The target is a Dam-replacing protein HTH domain-containing protein from Eubacteriales, and the sequence used here may be just one domain of it.

Target sequence: MSTLNRNTWIEDVFDCLIKIEGAIFSLDDVYQFETHLSKLHPNNRNVKAKIRQQLQFLRDDGKLEFVNDYGTYRKLF

The binder is a 122-residue nanobody, numbered sequentially along its chain.

Starting sequence: QVQLVESGGGLVQAGGSLRLSCAASGRTDRIIVMGWFRQAPGKERDIVAAISVRGGSTYYADSVKGRFTISRDNAKNTVYLQMNSLKPEDTAVYYCNAISLRGDGDTTDSSWGQGTQVTVSS

Structure prediction before any mutation:
Amino acid sequence: MSTLNRNTWIEDVFDCLIKIEGAIFSLDDVYQFETHLSKLHPNNRNVKAKIRQQLQFLRDDGKLEFVNDYGTYRKLF
Amino acid sequence: QVQLVESGGGLVQAGGSLRLSCAASGRTDRIIVMGWFRQAPGKERDIVAAISVRGGSTYYADSVKGRFTISRDNAKNTVYLQMNSLKPEDTAVYYCNAISLRGDGDTTDSSWGQGTQVTVSS
């Protein structure tokens, strides 16, 4: 039986970003965590859209920047 | 809100080691990530290492992989940076950083220490 997850989306996405090697990463790199994030947040019906939303929040908070319009990001954290 | 106090910096010869500590106090219950940045004279502040508080995942800049280790004391909001095989290019002010969730959980805040100088002589 799975342990219930009490973490927020932004915390869980941030943890995924920490696991990605290198300062530059792609949207597809984060999508590799889709199944993991779905298990942590089983009520969400569109994990990829939520990932994109969280990346925008992190950009707005100064934790990453969008390198281009095609899903490439740089870690600032 | 969150106060960060670094210690452990100093002067060391190339090839040597130092251990930095950063103790967090204040409203630490919302901290999700802690880490270390460094800034050399004339350069921008760059990430060195980060650790996820609850997940324990770690990240290292390529320039320090295999030489530096970040760790966290589970009982306290204290992180360490073990720096081995130090090189002159590691000379910088090292800053502790904590990232906290804001109340609604859709935004984050950063807290910074005052910095500790690390100088590596050749």

The site centers on a target helix that mixes hydrophobic residues (I10, F14, I18) with charged ones (E11, D12, D15, K19). Around it lie the target's E21 and G22 in the following loop, F57 and D61 in another helix, K63, and the tail from K75 to F77. At the start, the nanobody's CDR1 and CDR2 face the first of these helices, CDR3 reaches toward F57, D61 and K63, and framework residues F37 and I47 cover F77.

Nothing here was made or assayed, so every structure and every effect on binding is a prediction. Each mutant carries one or more swaps in the binder and is compared with the current lead, initially the starting sequence.

The first mutant combines V33→L in CDR1 with S57→T in CDR2, and predicted affinity falls sharply. In the current lead, V33 rests against the target's F14 and I18, while S57 hydrogen-bonds to D15 and lies along K19. Each swap adds a carbon and could crowd the helix, but the mutant cannot be placed reliably, and neither swap can be singled out.

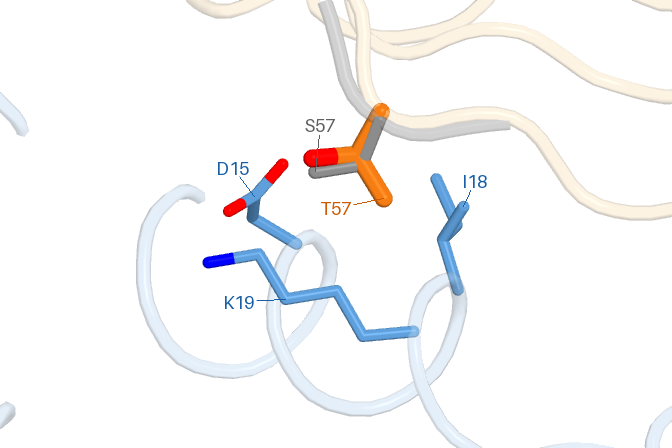
S57→T laid onto the earlier design's pose near target D15, I18 and K19, with the old side chain gray, the new one orange and target residues blue. These views use one predicted model apiece and draw its polar contacts as dashes; the description keeps to bonds found in a majority of the models.

T108→S, in CDR3, is strongly disfavored by the calculation. The threonine hydrogen-bonds to the target's D61 and K63, and its backbone also bonds to D61. Serine keeps the hydroxyl, yet no dependable pose emerges. The missing methyl may be needed to fill space or orient that hydroxyl.

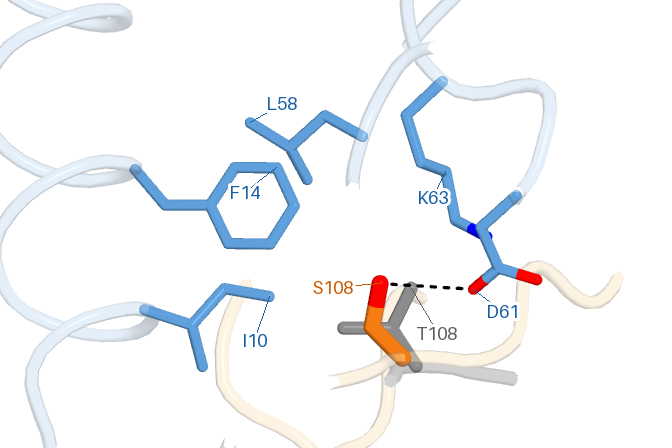
T108→S with target I10, F14, L58, D61 and K63.

With I32→S in CDR1, computed binding drops steeply. The isoleucine leans on the target's E11, whose side chain offers a nonpolar stretch beneath its charged tip. A small polar serine would cover little of that surface, which may be why the mutant has no convincing pose.

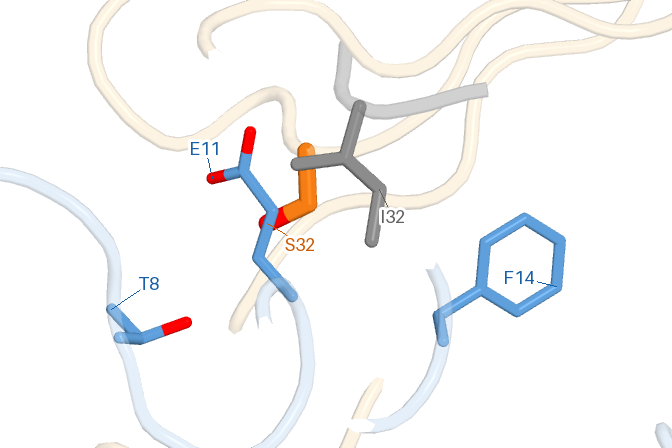
I32→S with target T8, E11 and F14.

The CDR3 swap D106→F underperforms in silico. Both the old aspartate and the new ring contact the target's F57, and the binder's R54 and L101 pick up contacts with N7 and E11. Pairing two aromatic rings looks attractive on paper, and the contacts do not explain the loss.

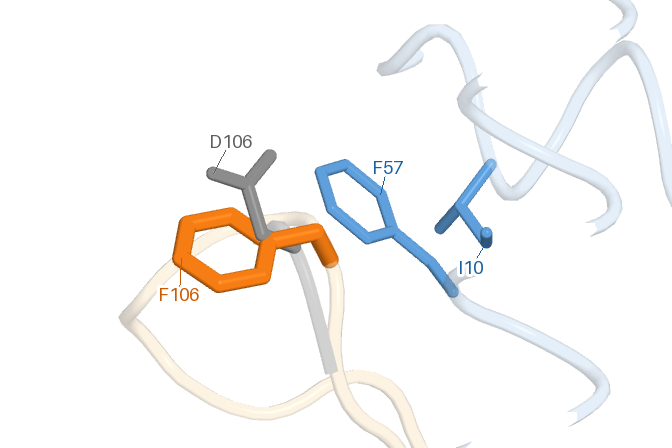
D106→F with target I10 and F57.

Pairing G55→D in CDR2 with D106→N raises predicted affinity. The glycine only grazed the target's D15, whereas D55 forms a salt bridge with K19, at the price of sitting near D15's negative charge. N106 keeps the contact with F57 without carrying a charge. Elsewhere, the binder's R54 adds salt bridges to D12 and D15 and its I32 reaches F14, while S57 and S110 lose their hydrogen bonds to D15 and K63. Better charge matching is a plausible cause, though the credit cannot be divided. Both swaps enter the current lead.

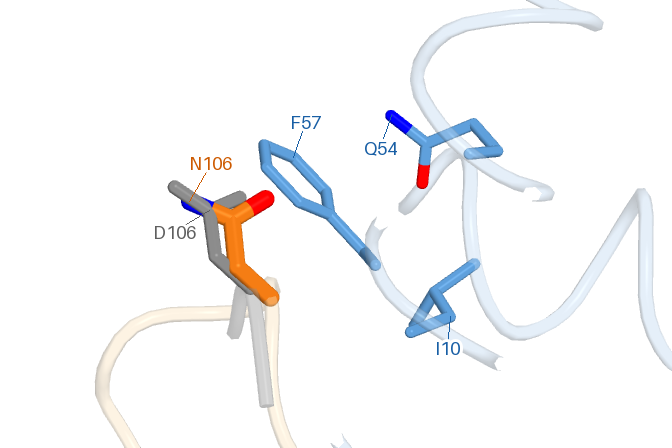
D106→N with target I10, Q54 and F57.

I32→V together with S57→T is computed to be highly unfavorable. In the current lead, I32 spans the target's E11 and F14, and S57 lies against K19. Valine shortens the first side chain and threonine thickens the second, but without a trustworthy pose the cause stays open.

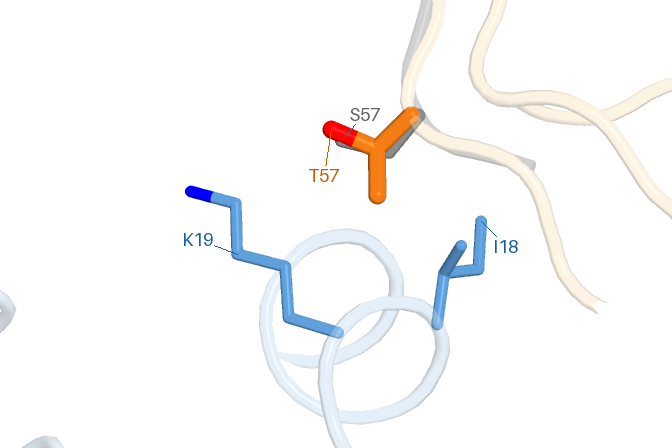
S57→T with target I18 and K19.

Computed binding goes down with D29→E in CDR1. The aspartate's backbone hydrogen-bonds to the target's R6, while the glutamate makes no lasting contact. Since the charge is unchanged and the lost bond is a main-chain one, the longer side chain may alter how the loop sits.

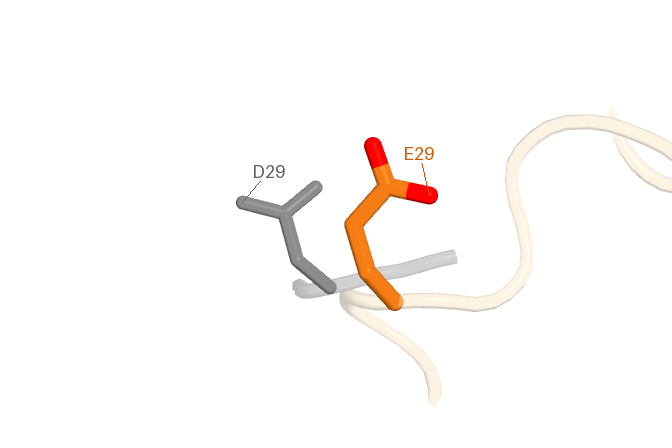
D29→E, with no target residue close enough to be drawn.

A mutant carrying S57→T and N106→Y underperforms badly in silico. The original residues touch the target's K19 and F57, respectively, and their replacements leave the binding mode uncertain. S57→T has now appeared in three heavily disfavored mutants, which makes it suspect, but it is never tested alone. Tyrosine could also contribute, given the result with phenylalanine at 106.

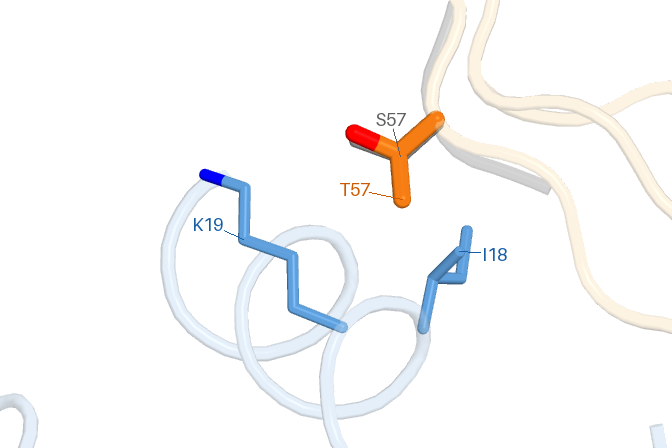
S57→T with target I18 and K19.

For T108→G, predicted affinity plunges. Glycine removes the side chain that bonds to the target's D61 and K63 and makes the backbone more flexible, and the complex is no longer modelled with confidence. Together with the serine result, this suggests that the position needs threonine's branched shape, with a hydroxyl alone being insufficient.

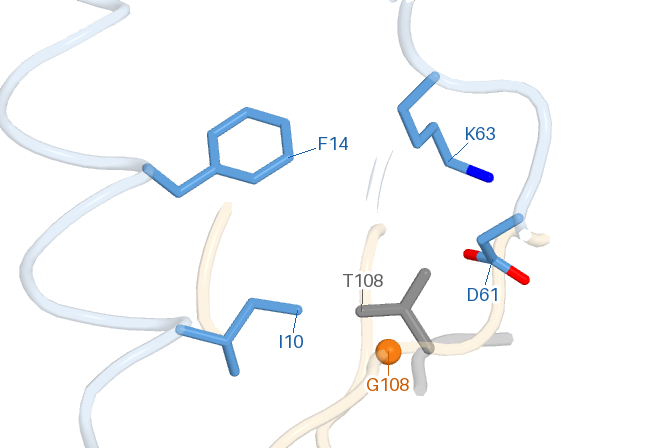
T108→G with target I10, F14, D61 and K63.

The calculation heavily disfavors I99→F combined with N106→G, both in CDR3. I99 nestles against the target's F14, K63 and F77, and the phenylalanine trades F77 for L58. G106 merely brushes I10 and F57. The binder's T108 gains contact with I10 and gives up its bond to K63, which S110 takes over, while I32 loses F14 and L101 loses E11. A bulky ring and a looser loop could each account for this reshuffling.

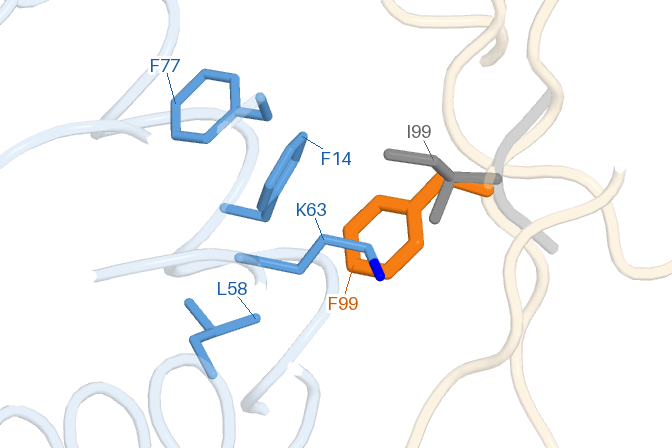
I99→F with target F14, L58, K63 and F77.

I99→P lowers computed binding. Proline still touches the target's F14 and K63 but misses F77, and the binder's N106 leaves F57. Other shifts do not compensate: S52 meets I18, S110 bonds to K63, and D55 is no longer close to D15. Proline's constrained backbone may reshape the base of CDR3.

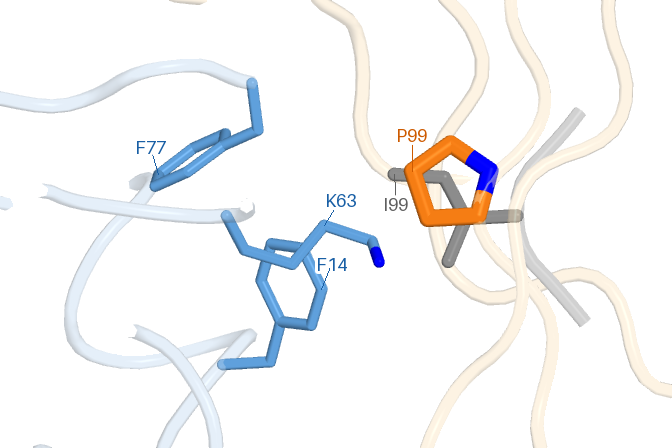
I99→P with target F14, K63 and F77.

D55→T is computed to be unfavorable. Threonine makes only glancing contact with the target's D15, so the repulsion is gone, but so are the salt bridge to K19 and the binder's S57 contact with that lysine. The pairing with K19 appears to be worth more than the nearby like charge costs.

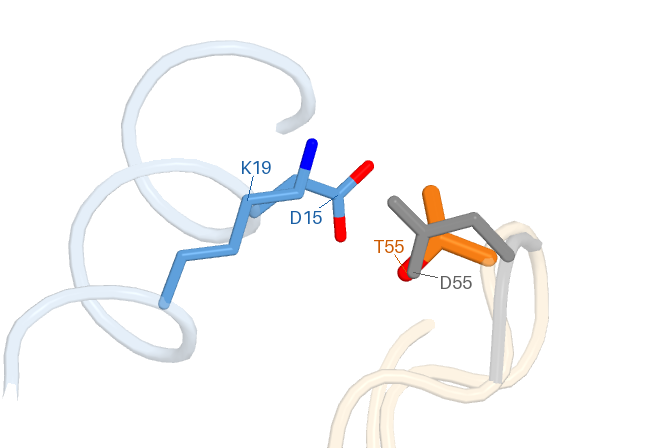
D55→T with target D15 and K19.

With S52→A in CDR2, predicted affinity rises sharply. The serine hydrogen-bonds to the target's D15, while alanine only skims D15 and I18. The binder's S110 regains its bond to K63, and I32 and L101 lose their contacts with F14 and E11. These changes do not readily explain so large a gain. One possibility is that a methyl suits the edge of the hydrophobic patch better than a hydroxyl that must shed water, especially with R54 already pairing with D15. This mutant becomes the current lead.

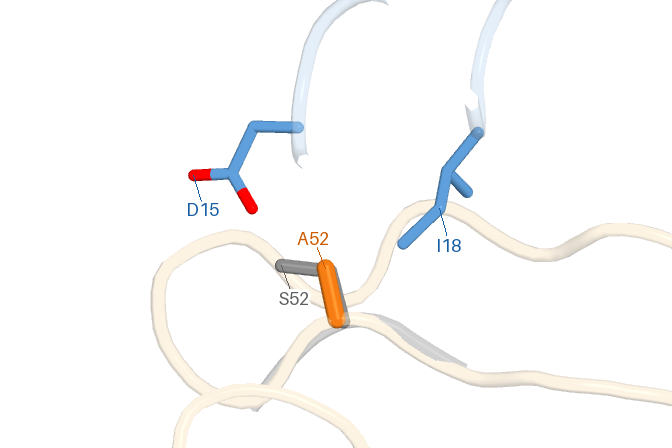
S52→A with target D15 and I18.

Introducing I31→Y in CDR1 and D104→W in CDR3 sends computed binding far down. I31 holds the target's R6 through a backbone hydrogen bond, and D104 has no consistent partner. Two large aromatics might disturb the loops, but no credible pose is available to show how, or which matters more.

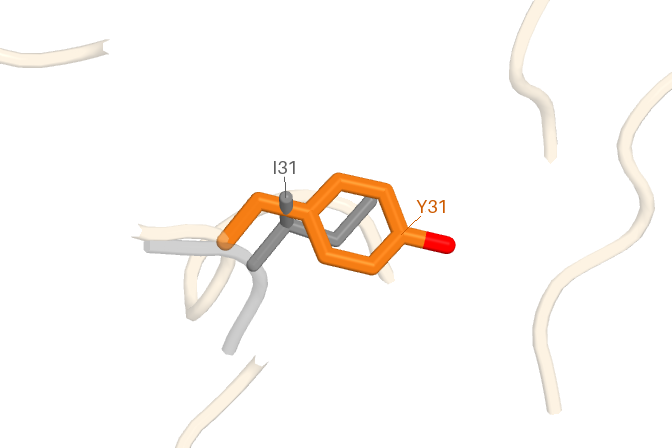
I31→Y, with no target residue near enough to be shown.

The CDR3 swap T107→S outperforms the current lead in silico. Both residues sit at the fringe of the interface, lightly touching the target's I10 and D61, so the contacts offer no explanation. Dropping the methyl may let the loop settle more easily, although the same swap is strongly disfavored next door at 108. S107 is carried forward.

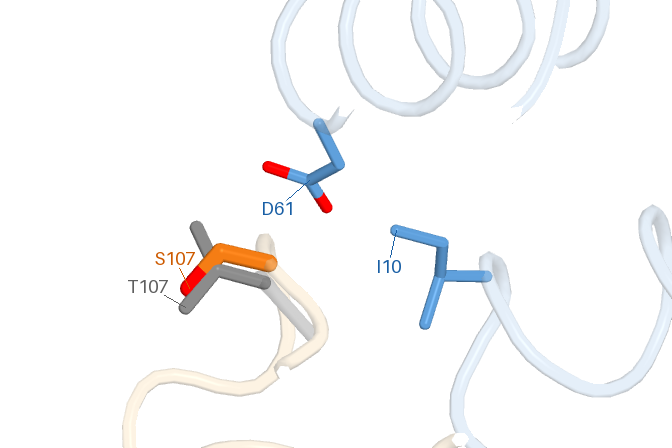
T107→S with target I10 and D61.

R30→K in CDR1 plus I99→L is computed to be very unfavorable. In the current lead, R30 just reaches the target's L4, and I99 sits against F14 and K63. Both swaps look conservative, yet the mutant finds no reliable pose. Leucine branches farther from the backbone than isoleucine and may fit poorly, but the lysine could also be responsible.

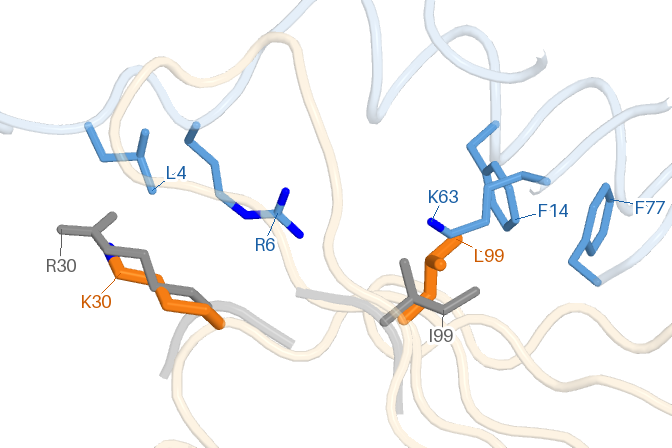
I99→L and R30→K with target L4, R6, F14, K63 and F77.

I99→V leaves predicted affinity essentially unchanged. Valine keeps the contact with the target's K63 and loses F14 at no evident cost. Like isoleucine, and unlike phenylalanine, proline or leucine, it branches at the beta carbon, so that shape may matter more here than reach. The current lead retains I99.

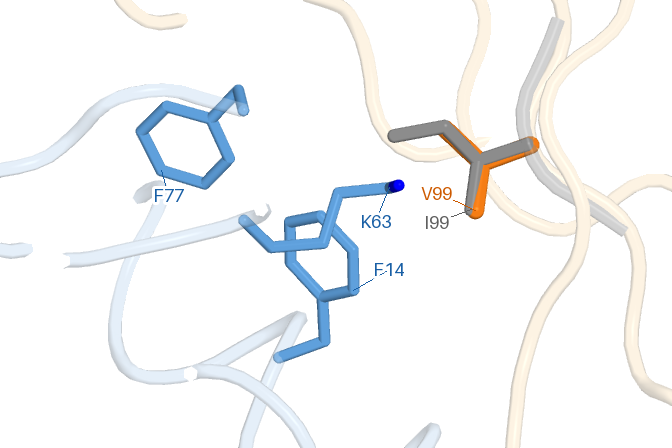
I99→V with target F14, K63 and F77.

Predicted affinity falls a long way with Y59→D in CDR2. The tyrosine lies across the target's G22 and K75. Aspartate instead touches I18 and forms a salt bridge with K75, while the binder's I99 gains F77 and T108 bonds to K63. The new ion pair apparently cannot replace the ring's broad surface, and a charge beside hydrophobic I18 may be costly.

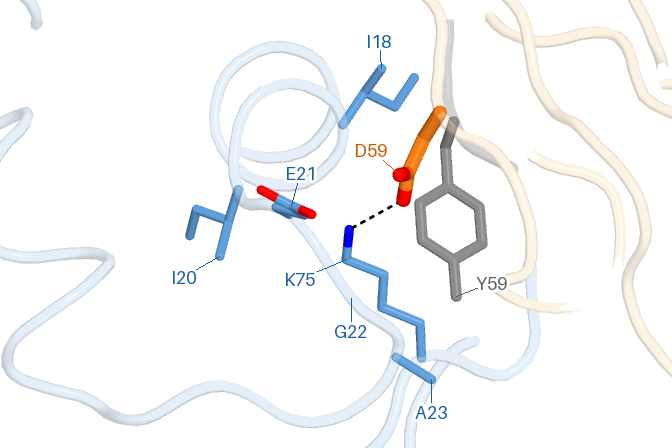
Y59→D with target I18, I20, E21, G22, A23 and K75.

The best design overall carries S52→A, G55→D, D106→N and T107→S. It far outperforms the starting nanobody in silico, and its interface is predicted with confidence.

Final sequence: QVQLVESGGGLVQAGGSLRLSCAASGRTDRIIVMGWFRQAPGKERDIVAAIAVRDGSTYYADSVKGRFTISRDNAKNTVYLQMNSLKPEDTAVYYCNAISLRGDGNSTDSSWGQGTQVTVSS

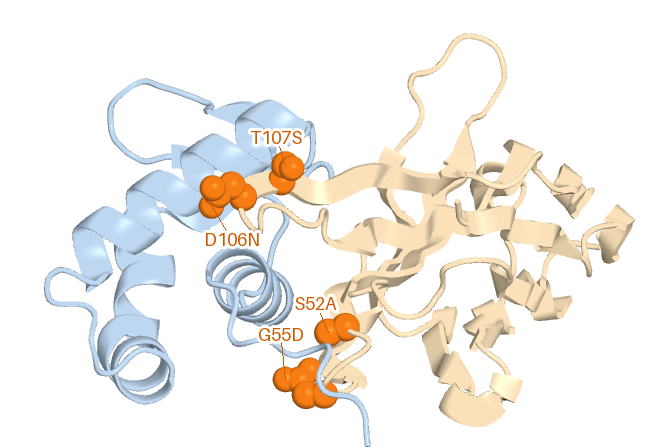
The whole final complex, with the target pale blue, the binder pale orange and side chains that differ from the start as orange spheres.

Against this target, the predictions favor nonpolar cover along the central helix, with the binder's I32 against E11, V33 over F14 and I18, and a beta-branched isoleucine or valine at 99 beside K63. They also favor a small alanine at 52 and the ring of Y59 across G22 and K75. Charged partners surround this core: the binder's R54 pairs with E11, D12 and D15, and its D55 with K19. Framework K65 pairs with the target's E21, and F37 and I47 cover F77, though neither these positions nor R54 are varied.

In CDR3, the predictions favor threonine at 108, where it bonds to the target's D61 and touches I10, with serine at 107 and S110 bonding to K63. Asparagine at 106, facing F57, is favored in combination with D55. The calculations argue against trimming T108, putting serine at 32, lengthening D29, placing proline at 99 or an aromatic at 106, and trading Y59's ring for a salt bridge. Threonine at 57 and leucine or phenylalanine at 99 also warrant caution, although they are disfavored only in the company of other swaps.